A surface that mixes greasy and charged side chains poses a chemical problem: a binder must bury the former without stranding the latter away from water or a partner. The strands of this PqqD family protein from Thiotrichaceae present such a surface to a nanobody. Every structure and binding outcome here is computed rather than measured.

Target: MVKPTTRSPLKKEDIVLRDIGDETVLYNPQTKAIHVLNKTSSMVWESCDGKHSLEMIEKKIRDKFEVSSAQDVKEDIIESLNKFSELGLINQ

Starting nanobody: EVQLQASGGGLVQAGGSLRLSCAASRSIAGLLYWGWYRQAPGKQRELVASILISGSTRYPDSVKGRFAISRDNAENTVYLQMNSLKPEDTAVYYCNTLAPPLDLFWGQGTQVTVSS

Modelled complex:
């Protein structure tokens, strides 16, 4: 199930982002769970500072990435945010 | 300090198979992640396979279906089975592991050369 995220998503303070070679992971030291992020999801995560709306995140990603196909960046962002919410990684 | 030793590389003809091993110098409880990476001359290092503490695996499209990562927690070892090898798989292969709380260790590389 996909639910609307908060208007300006905010990552929980104790979740740690760590680059490991070509992959980026989120580590929750409370649960000891680890989640691998792709490059888009990593950028979405770093934008979850309570100050960026979905539209602002989309603009930031479009400005940074060169898109070789007509992909819907907005859908990718929403999917990432919903997954973060379902995993308990962002504040509600 | 943990040291990782990668081995099993060598010269193989296209279409052949190799199995790489990467062993940790001591037992580490609760390893979060094992990864295999490769770097060809003049190219950036790239992910080849990874396996999480959950058992979940990840592969890039370039090797999916040909390579398989596995682990043996009792032997503190991760493996990479490489099948249907192609000349473009020629690279130095590196292993890494992420230990709690967030300690990342890299092994020395092992050379894989695939001849046409």
């Amino acid at each position: 199930m996909v639910k609307p995220t908060t208007r300006s998503p905010l990552k929980k303070e104790d979740i740690v982002l760590r680059d490991i070679g070509d992959e980026t992971v989120l580590y929750n030291p409370q649960t000891k769970a680890i989640h691998v992020l792709n490059k888009t999801s990593s950028m979405v995560w770093e934008s979850c500072d309570g100050k960026h709306s979905l539209e602002m995140i989309e603009k930031k990603i479009r400005d940074k990435f060169e898109v070789s196909s007509a992909q819907d960046v907005k859908e990718d962002i929403i999917e990432s945010l919903n997954k973060f919410s379902e995993l308990g990684l962002i504040n509600q | 300090e943990v040291q990782l030793q990668a081995s099993g590389g060598g010269l193989v003809q296209a279409g052949g198979s190799l199995r790489l091993s990467c062993a940790a110098s001591r037992s580490i409880a609760g390893l979060l992640y094992w990864g295999w990476y490769r770097q060809a001359p003049g190219k950036q290092r790239e992910l080849v396979a990874s396996i999480l503490i959950s058992g979940s695996t990840r592969y890039p499209d370039s090797v999916k279906g040909r390579f398989a990562i596995s682990r043996d927690n009792a032997e503190n070892t991760v493996y990479l089975q490489m099948n249907s090898l192609k000349p473009e798989d020629t690279a130095v292969y590196y292993c890494n592991t992420l230990a709690p709380p967030l300690d990342l260790f890299w092994g020395q590389g092992t050379q894989v050369t695939v001849s046409s």

Numbering is sequential along each chain, not by antibody convention. Residues are the nanobody's unless marked as the target's. The template is the best design so far, initially the starting nanobody.

## Trial 1

Q: CDR1 Leu32 touches target Tyr27, while CDR3 Leu98 and Leu104 touch target Ile20. What does L32N/L98P/L104T do?

A: Predicted binding is reduced, with no reliable pose. Losing these leucines probably removes hydrophobic cover.

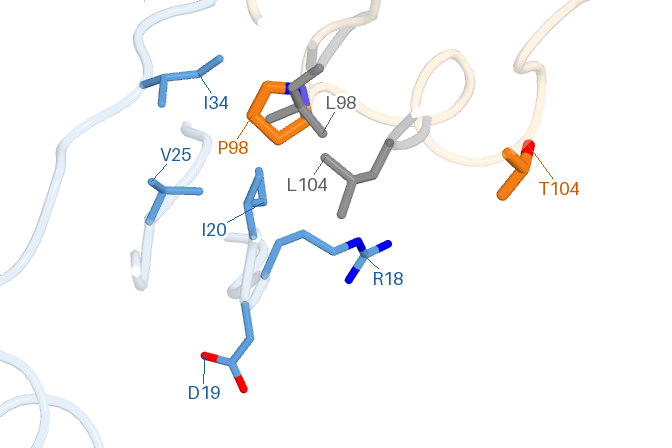
L98P/L104T near target Arg18 and Ile20, with old side chains gray, new ones orange and target residues blue. Only one of the repeated predictions is pictured each time, with dashes for its possible hydrogen bonds; some don't hold up in repeat predictions, and the text doesn't count them.

## Trial 2

Q: CDR2 Ser50 hydrogen-bonds to target Glu23; Ala29 and Ser54 lack steady contacts. How does A29S/S50R/S54N fare?

A: Predicted binding is improved, making this the template. Arg50 forms a salt bridge with target Glu23, and Arg58 gains one with target Asp22, although Tyr33 and Tyr37 lose hydrogen bonds. Charge pairing plausibly helps.

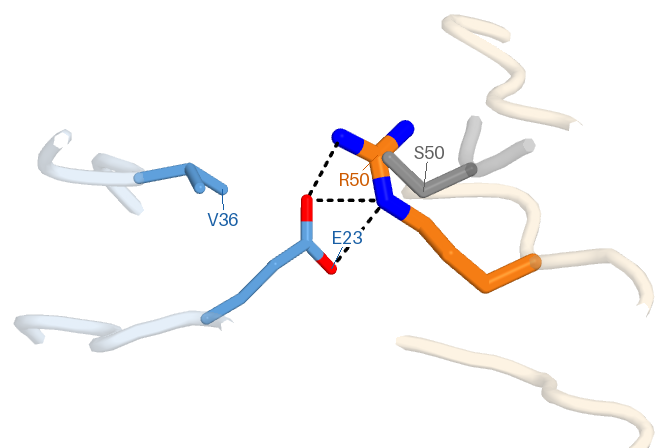
S50R with target Glu23 and Val36.

## Trial 3

Q: CDR1 Tyr33 grazes target Ile20 and Glu23. CDR3 Leu102 lies against target Val16, Leu17, Arg18, Val25 and Tyr27, its backbone hydrogen-bonding to that arginine. What about Y33H/L102S?

A: It is predicted to bind worse. The pose shifts, His33 meets target Ile20, and Ser102 only brushes target Arg18, probably too small and polar to replace leucine.

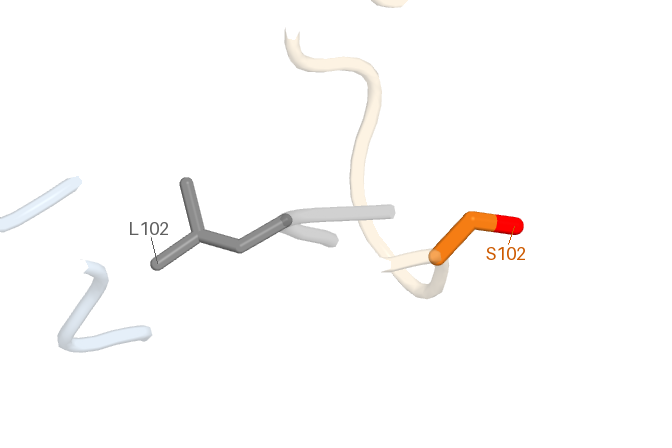
L102S, with the old binder overlaid on the new pose and no target residue close enough to draw.

## Trial 4

Q: Leu98 touches target Ile20; Ile28 and Ala99 lack steady contacts. What follows from I28L/L98M/A99S?

A: The set is predicted to be advantageous and becomes the template. Met98 reaches target Arg18, Ile20 and Val25, and Leu102 adds target Leu26. Flexible methionine may fit better, though its contribution is not isolated.

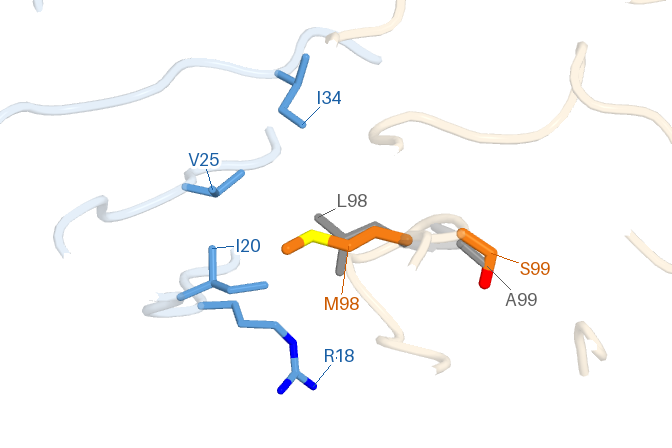
L98M/A99S with target Arg18, Ile20 and Val25.

## Trial 5

Q: Leu32 touches target Tyr27, CDR2 Leu52 covers target Ile34 and Val36, and Leu102 spans target Val16 to Arg18 and Val25 to Tyr27. How does L32G/L52N/L102I compare?

A: Predicted binding is greatly reduced, and placement is uncertain. Glycine and asparagine sacrifice nonpolar surface, while isoleucine's branching may fit poorly.

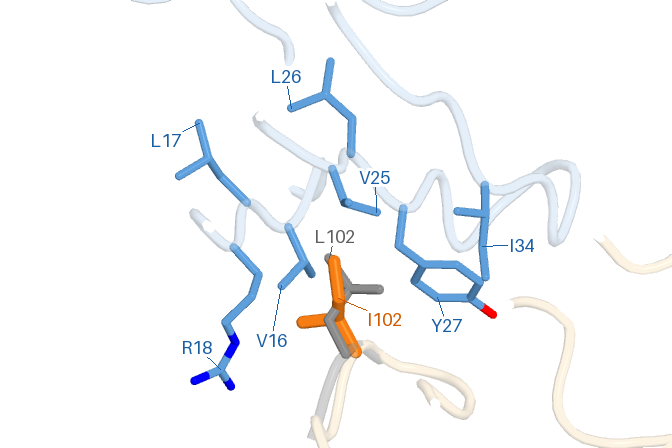
L102I with target Val16, Arg18 and Tyr27.

## Trial 6

Q: In CDR3, Asn96 grazes target Ile20, while Pro101 and Leu102 both touch target Val16 and Tyr27. What does N96R/P101H/L102P do?

A: It is predicted to destabilize the complex severely, leaving no dependable pose. Moving the proline may distort the loop, and Pro102 cannot donate a backbone hydrogen bond.

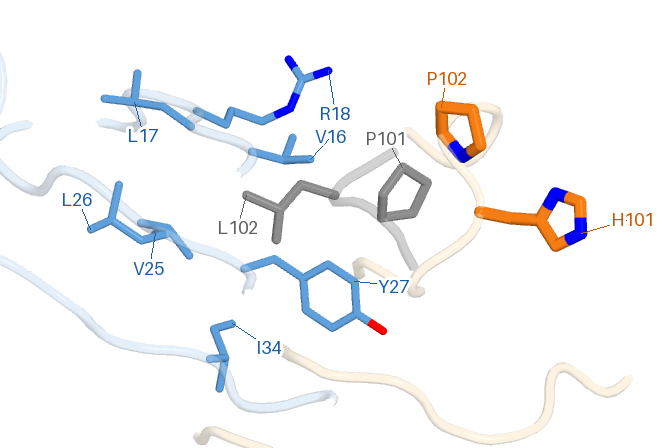
P101H/L102P overlaid on the earlier pose, near target Val16 and Tyr27.

## Trial 7

Q: CDR2 Arg58 pairs with target Asp22 and Glu23; Pro100 and Leu102 touch target Tyr27. What about R58K/P100Y/L102W?

A: It is far inferior by the score. The pose shifts, Lys58 keeps only the bridge to target Asp22, and Tyr100 lacks steady contact. Trp102 keeps the backbone hydrogen bond but loses target Leu17, Val25 and Leu26, perhaps too bulky to settle in.

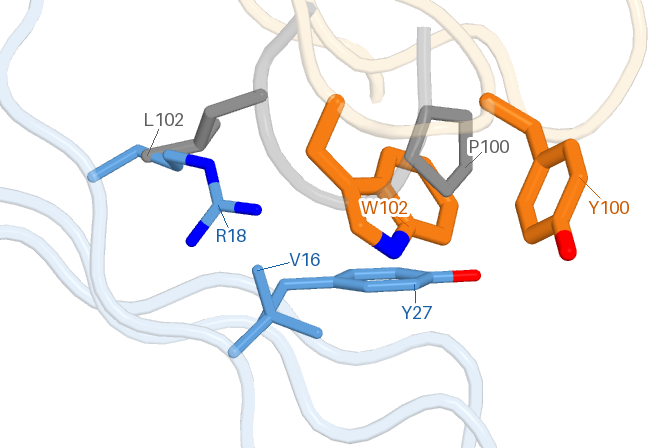
P100Y/L102W, with the old binder overlaid on the new pose, near target Val16, Arg18 and Tyr27.

## Trial 8

Q: Leu32 touches target Tyr27, Tyr33 target Ile20, and Leu104 target Arg18 and Ile20. How does L32V/Y33R/L104T fare?

A: It is predicted to bind much worse, without a trustworthy pose. Shorter side chains and a charge beside a greasy patch may all contribute.

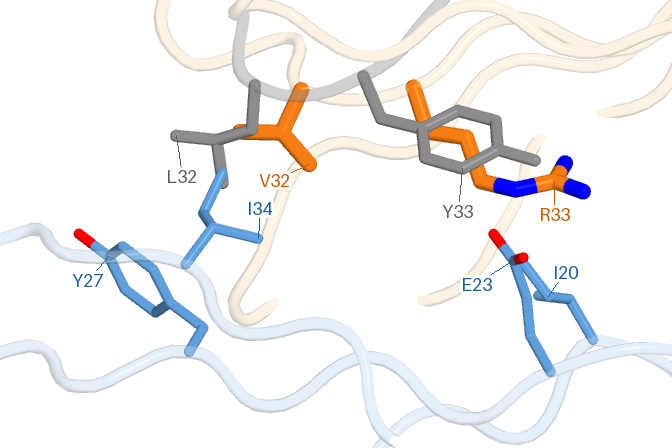
L32V/Y33R with target Ile20, Glu23 and Tyr27.

## Trial 9

Q: Ser56 lacks steady contact, Arg58 pairs with target Asp22 and Glu23, and Met98 covers target Arg18, Ile20 and Val25. What follows from S56V/R58N/M98L?

A: Predicted binding is sharply reduced, and the pose is unresolved. Losing methionine's reach may matter, but the cause cannot be singled out.

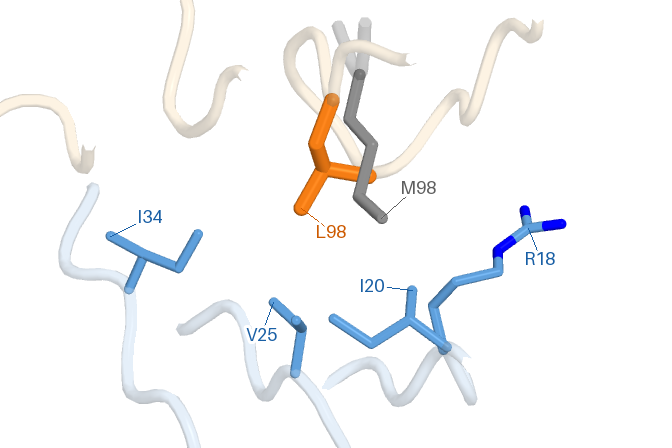
M98L with target Arg18, Ile20 and Val25.

## Trial 10

Q: CDR1 Trp34 lacks steady contact, while Arg58 bridges to target Asp22 and Glu23. What does W34F/R58H do?

A: The pair is superior by the score and becomes the template. His58 merely skims target Glu23, and Phe34 makes no steady contact. Arg50 gains target Val36, and Tyr33 trades target Ile20 for Ile34. These contacts do not readily explain the gain.

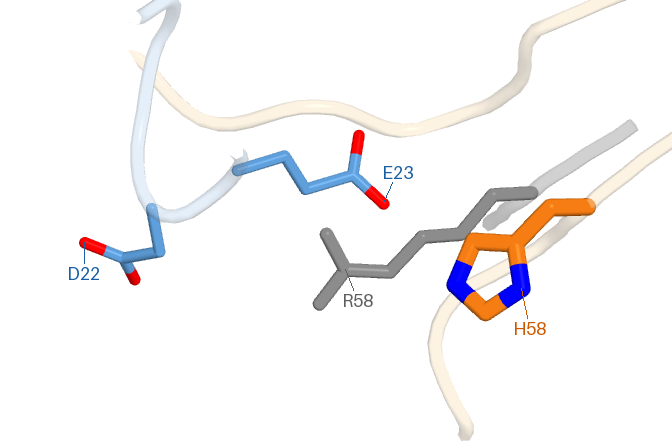
R58H with target Asp22 and Glu23.

## Trial 11

Q: Leu52 covers target Ile34 and Val36, Asn96 grazes target Ile20, and Pro101 touches target Val16 and Tyr27. How does L52W/N96Y/P101L compare?

A: It is predicted to be very damaging, with no settled pose. Large rings may crowd the interface, and losing proline may loosen CDR3.

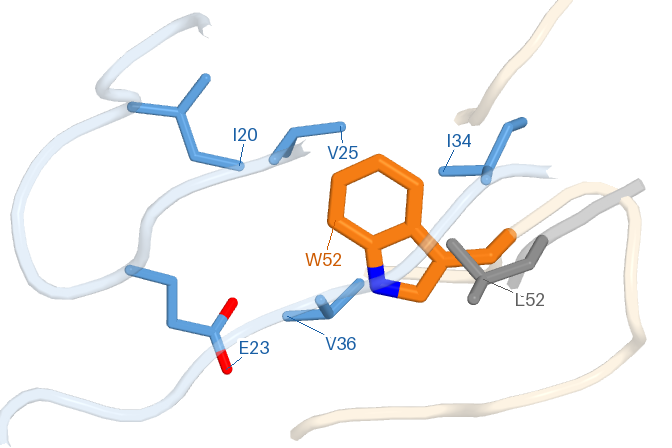
L52W with target Val25, Ile34 and Val36.

## Trial 12

Q: Tyr33 touches target Ile34, Arg50 pairs with target Glu23, and Leu102 nestles by target Val16 and Tyr27. What about Y33W/R50N/L102F?

A: Predicted binding is much reduced, and docking is uncertain. Asparagine cannot form the salt bridge, and the larger rings may fit badly.

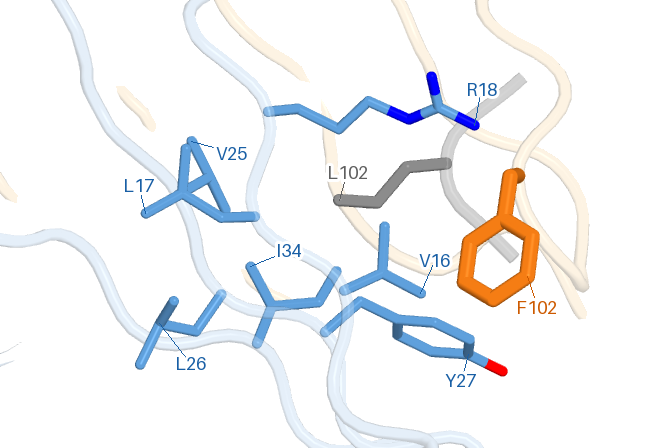
L102F with target Val16, Arg18 and Tyr27.

## Trial 13

Q: His58 skims target Glu23, and Met98 covers target Arg18, Ile20 and Val25. How does H58W/M98W fare?

A: It is predicted to bind far worse. Trp58 lacks steady contact. Trp98 additionally reaches target Val16, Tyr27 and Ile34, but Pro101 loses target Tyr27 and Leu102 loses target Val16. The ring seems to displace its neighbours, so wider contact need not mean better fit.

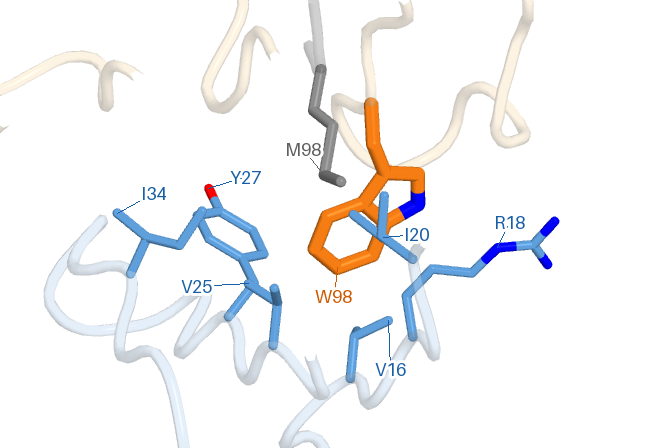
M98W with target Val16, Ile20 and Tyr27.

## Trial 14

Q: Arg50 engages target Glu23 and Val36, Ser56 has no steady partner, and Met98 covers target Arg18, Ile20 and Val25. What does R50S/S56I/M98L do?

A: It is inferior by the score. Ser50 and Tyr33 hydrogen-bond to target Glu23, Ile56 finds no steady partner, and Leu98 misses target Arg18. Neutral hydrogen bonds and shorter reach are probably poorer replacements.

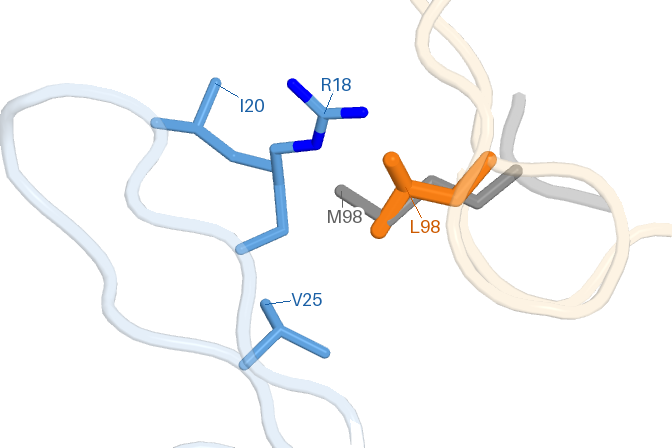
M98L with target Arg18, Ile20 and Val25.

## Trial 15

Q: CDR3 Pro100 and Pro101 touch target Tyr27, and Pro101 also meets target Val16. What follows from P100L/P101T?

A: It is predicted to destabilize the complex greatly, and no reliable pose emerges. The prolines probably both shape the loop and offer their rings to the tyrosine.

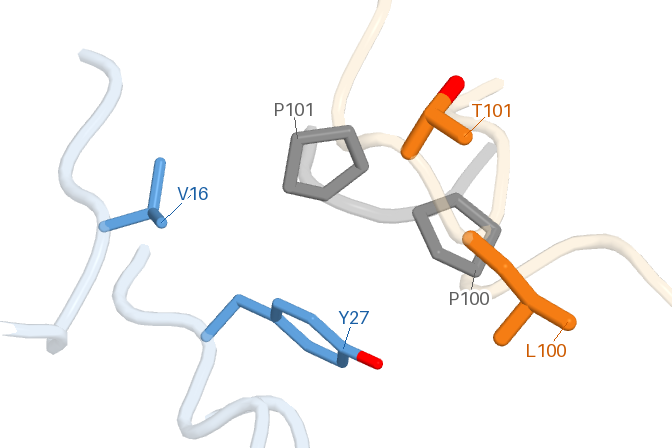
P100L/P101T overlaid on the earlier pose, near target Val16 and Tyr27.

## Trial 16

Q: Tyr33 touches target Ile34, Asn96 grazes target Ile20, and Pro101 meets target Val16 and Tyr27. What about Y33I/N96I/P101F?

A: It is predicted to be highly damaging, with placement uncertain. Greasy replacements apparently cannot stand in for shape, and proline is again lost.

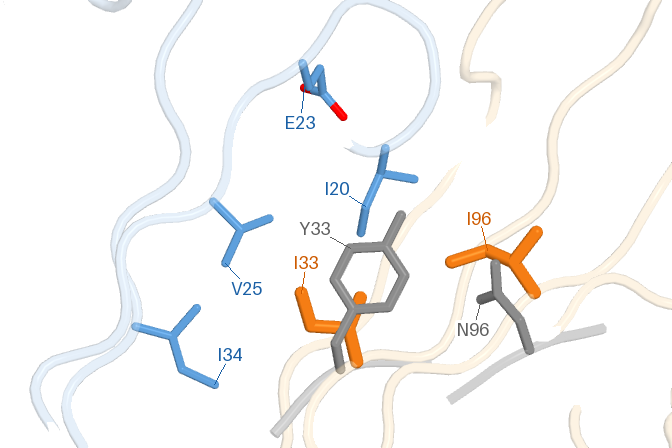
Y33I/N96I with target Ile20, Val25 and Ile34.

## Trial 17

Q: Arg50 pairs with target Glu23 and touches target Val36; His58 skims the same glutamate. How does R50S/H58N compare?

A: Predicted binding is greatly reduced. Ser50, Asn58 and Tyr33 all hydrogen-bond to target Glu23, yet the salt bridge is gone. This carboxylate seems to prefer a positive partner.

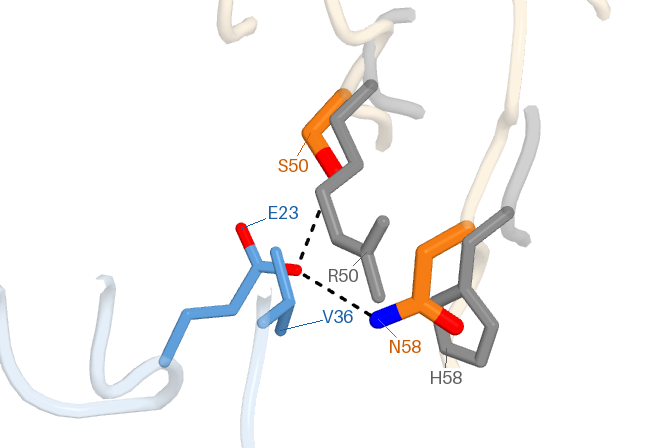
R50S/H58N with target Glu23 and Val36.

## Trial 18

Q: Arg50 engages target Glu23, Leu52 covers target Ile34 and Val36, and Pro101 touches target Val16 and Tyr27. What does R50V/L52A/P101W do?

A: It is predicted to bind much worse, with no dependable pose. Charge pairing, hydrophobic cover and loop shape may all suffer.

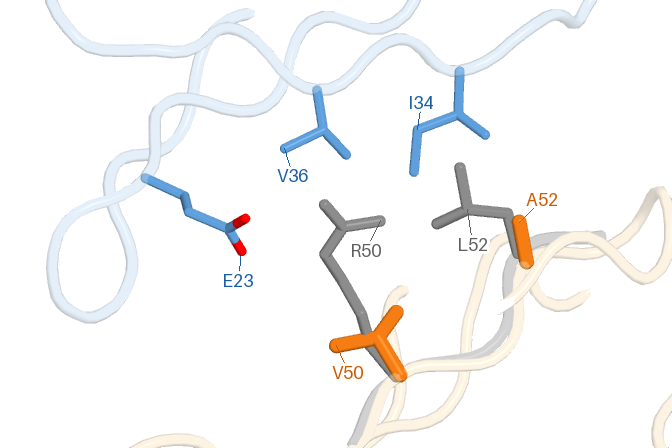
R50V/L52A overlaid on the earlier pose, near target Glu23, Ile34 and Val36.

## Trial 19

Q: Asn96 grazes target Ile20, Leu102 lies across the strands around target Arg18 and Tyr27, and Leu104 touches target Arg18 and Ile20. How does N96R/L102S/L104F fare?

A: It is far inferior by the score. Phe104 keeps leucine's partners, Arg96 brushes target Asp19 and Ile20, and Ser102 scarcely reaches target Arg18. Losing Leu102's packing and backbone hydrogen bond is the likeliest cause.

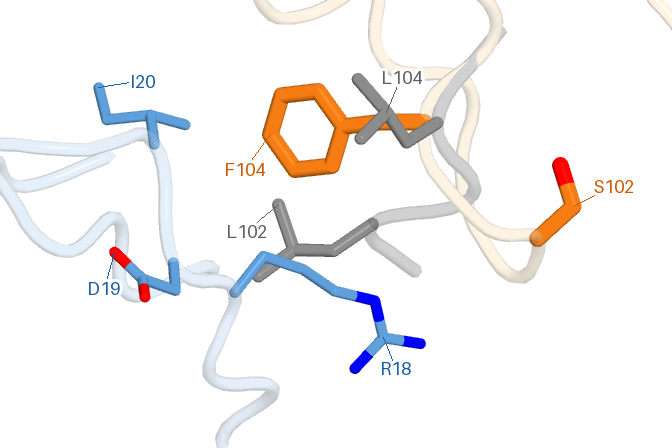
L102S/L104F, with the old binder overlaid on the new pose, near target Arg18, Asp19 and Ile20.

## What the target wants

The best design comes from trial 10 and carries I28L/A29S/W34F/S50R/S54N/R58H/L98M/A99S. It is predicted to bind far better than the start, with a confidently modelled interface.

Final nanobody: EVQLQASGGGLVQAGGSLRLSCAASRSLSGLLYFGWYRQAPGKQRELVARILINGSTHYPDSVKGRFAISRDNAENTVYLQMNSLKPEDTAVYYCNTMSPPLDLFWGQGTQVTVSS

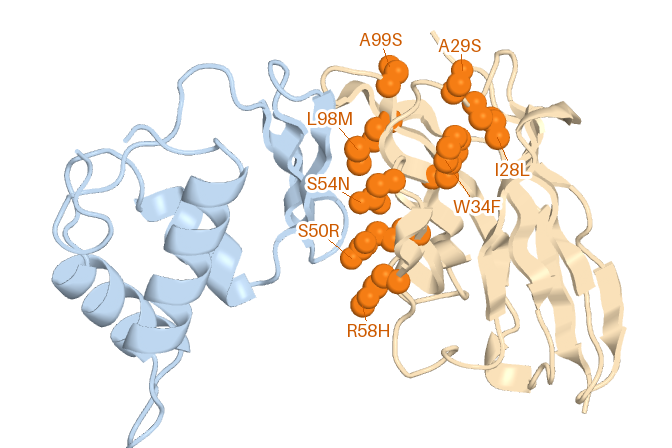
The final complex, with the target pale blue, the binder pale orange and side chains that differ from the start as orange spheres.

The predictions favor a closely fitted, hydrophobic CDR3. Leu102 spans the target's strands and hydrogen-bonds through its backbone to target Arg18, while Pro100 and Pro101 rest against target Tyr27. Flexible Met98 covers target Arg18, Ile20 and Val25, supported by Leu104, with framework Tyr37 and Trp106 also on target Ile20.

Elsewhere, they favor positively charged Arg50 opposite target Glu23, Leu32 against target Tyr27, and Tyr33 and Leu52 over target Ile34. Position 58 does not appear to need a salt bridge.

They disfavor neutral residues at 50, replacing the CDR3 prolines, tryptophan at 98, and smaller, bulkier or differently branched residues at 102. Because substitutions always came in groups, each of these single-position preferences remains an inference.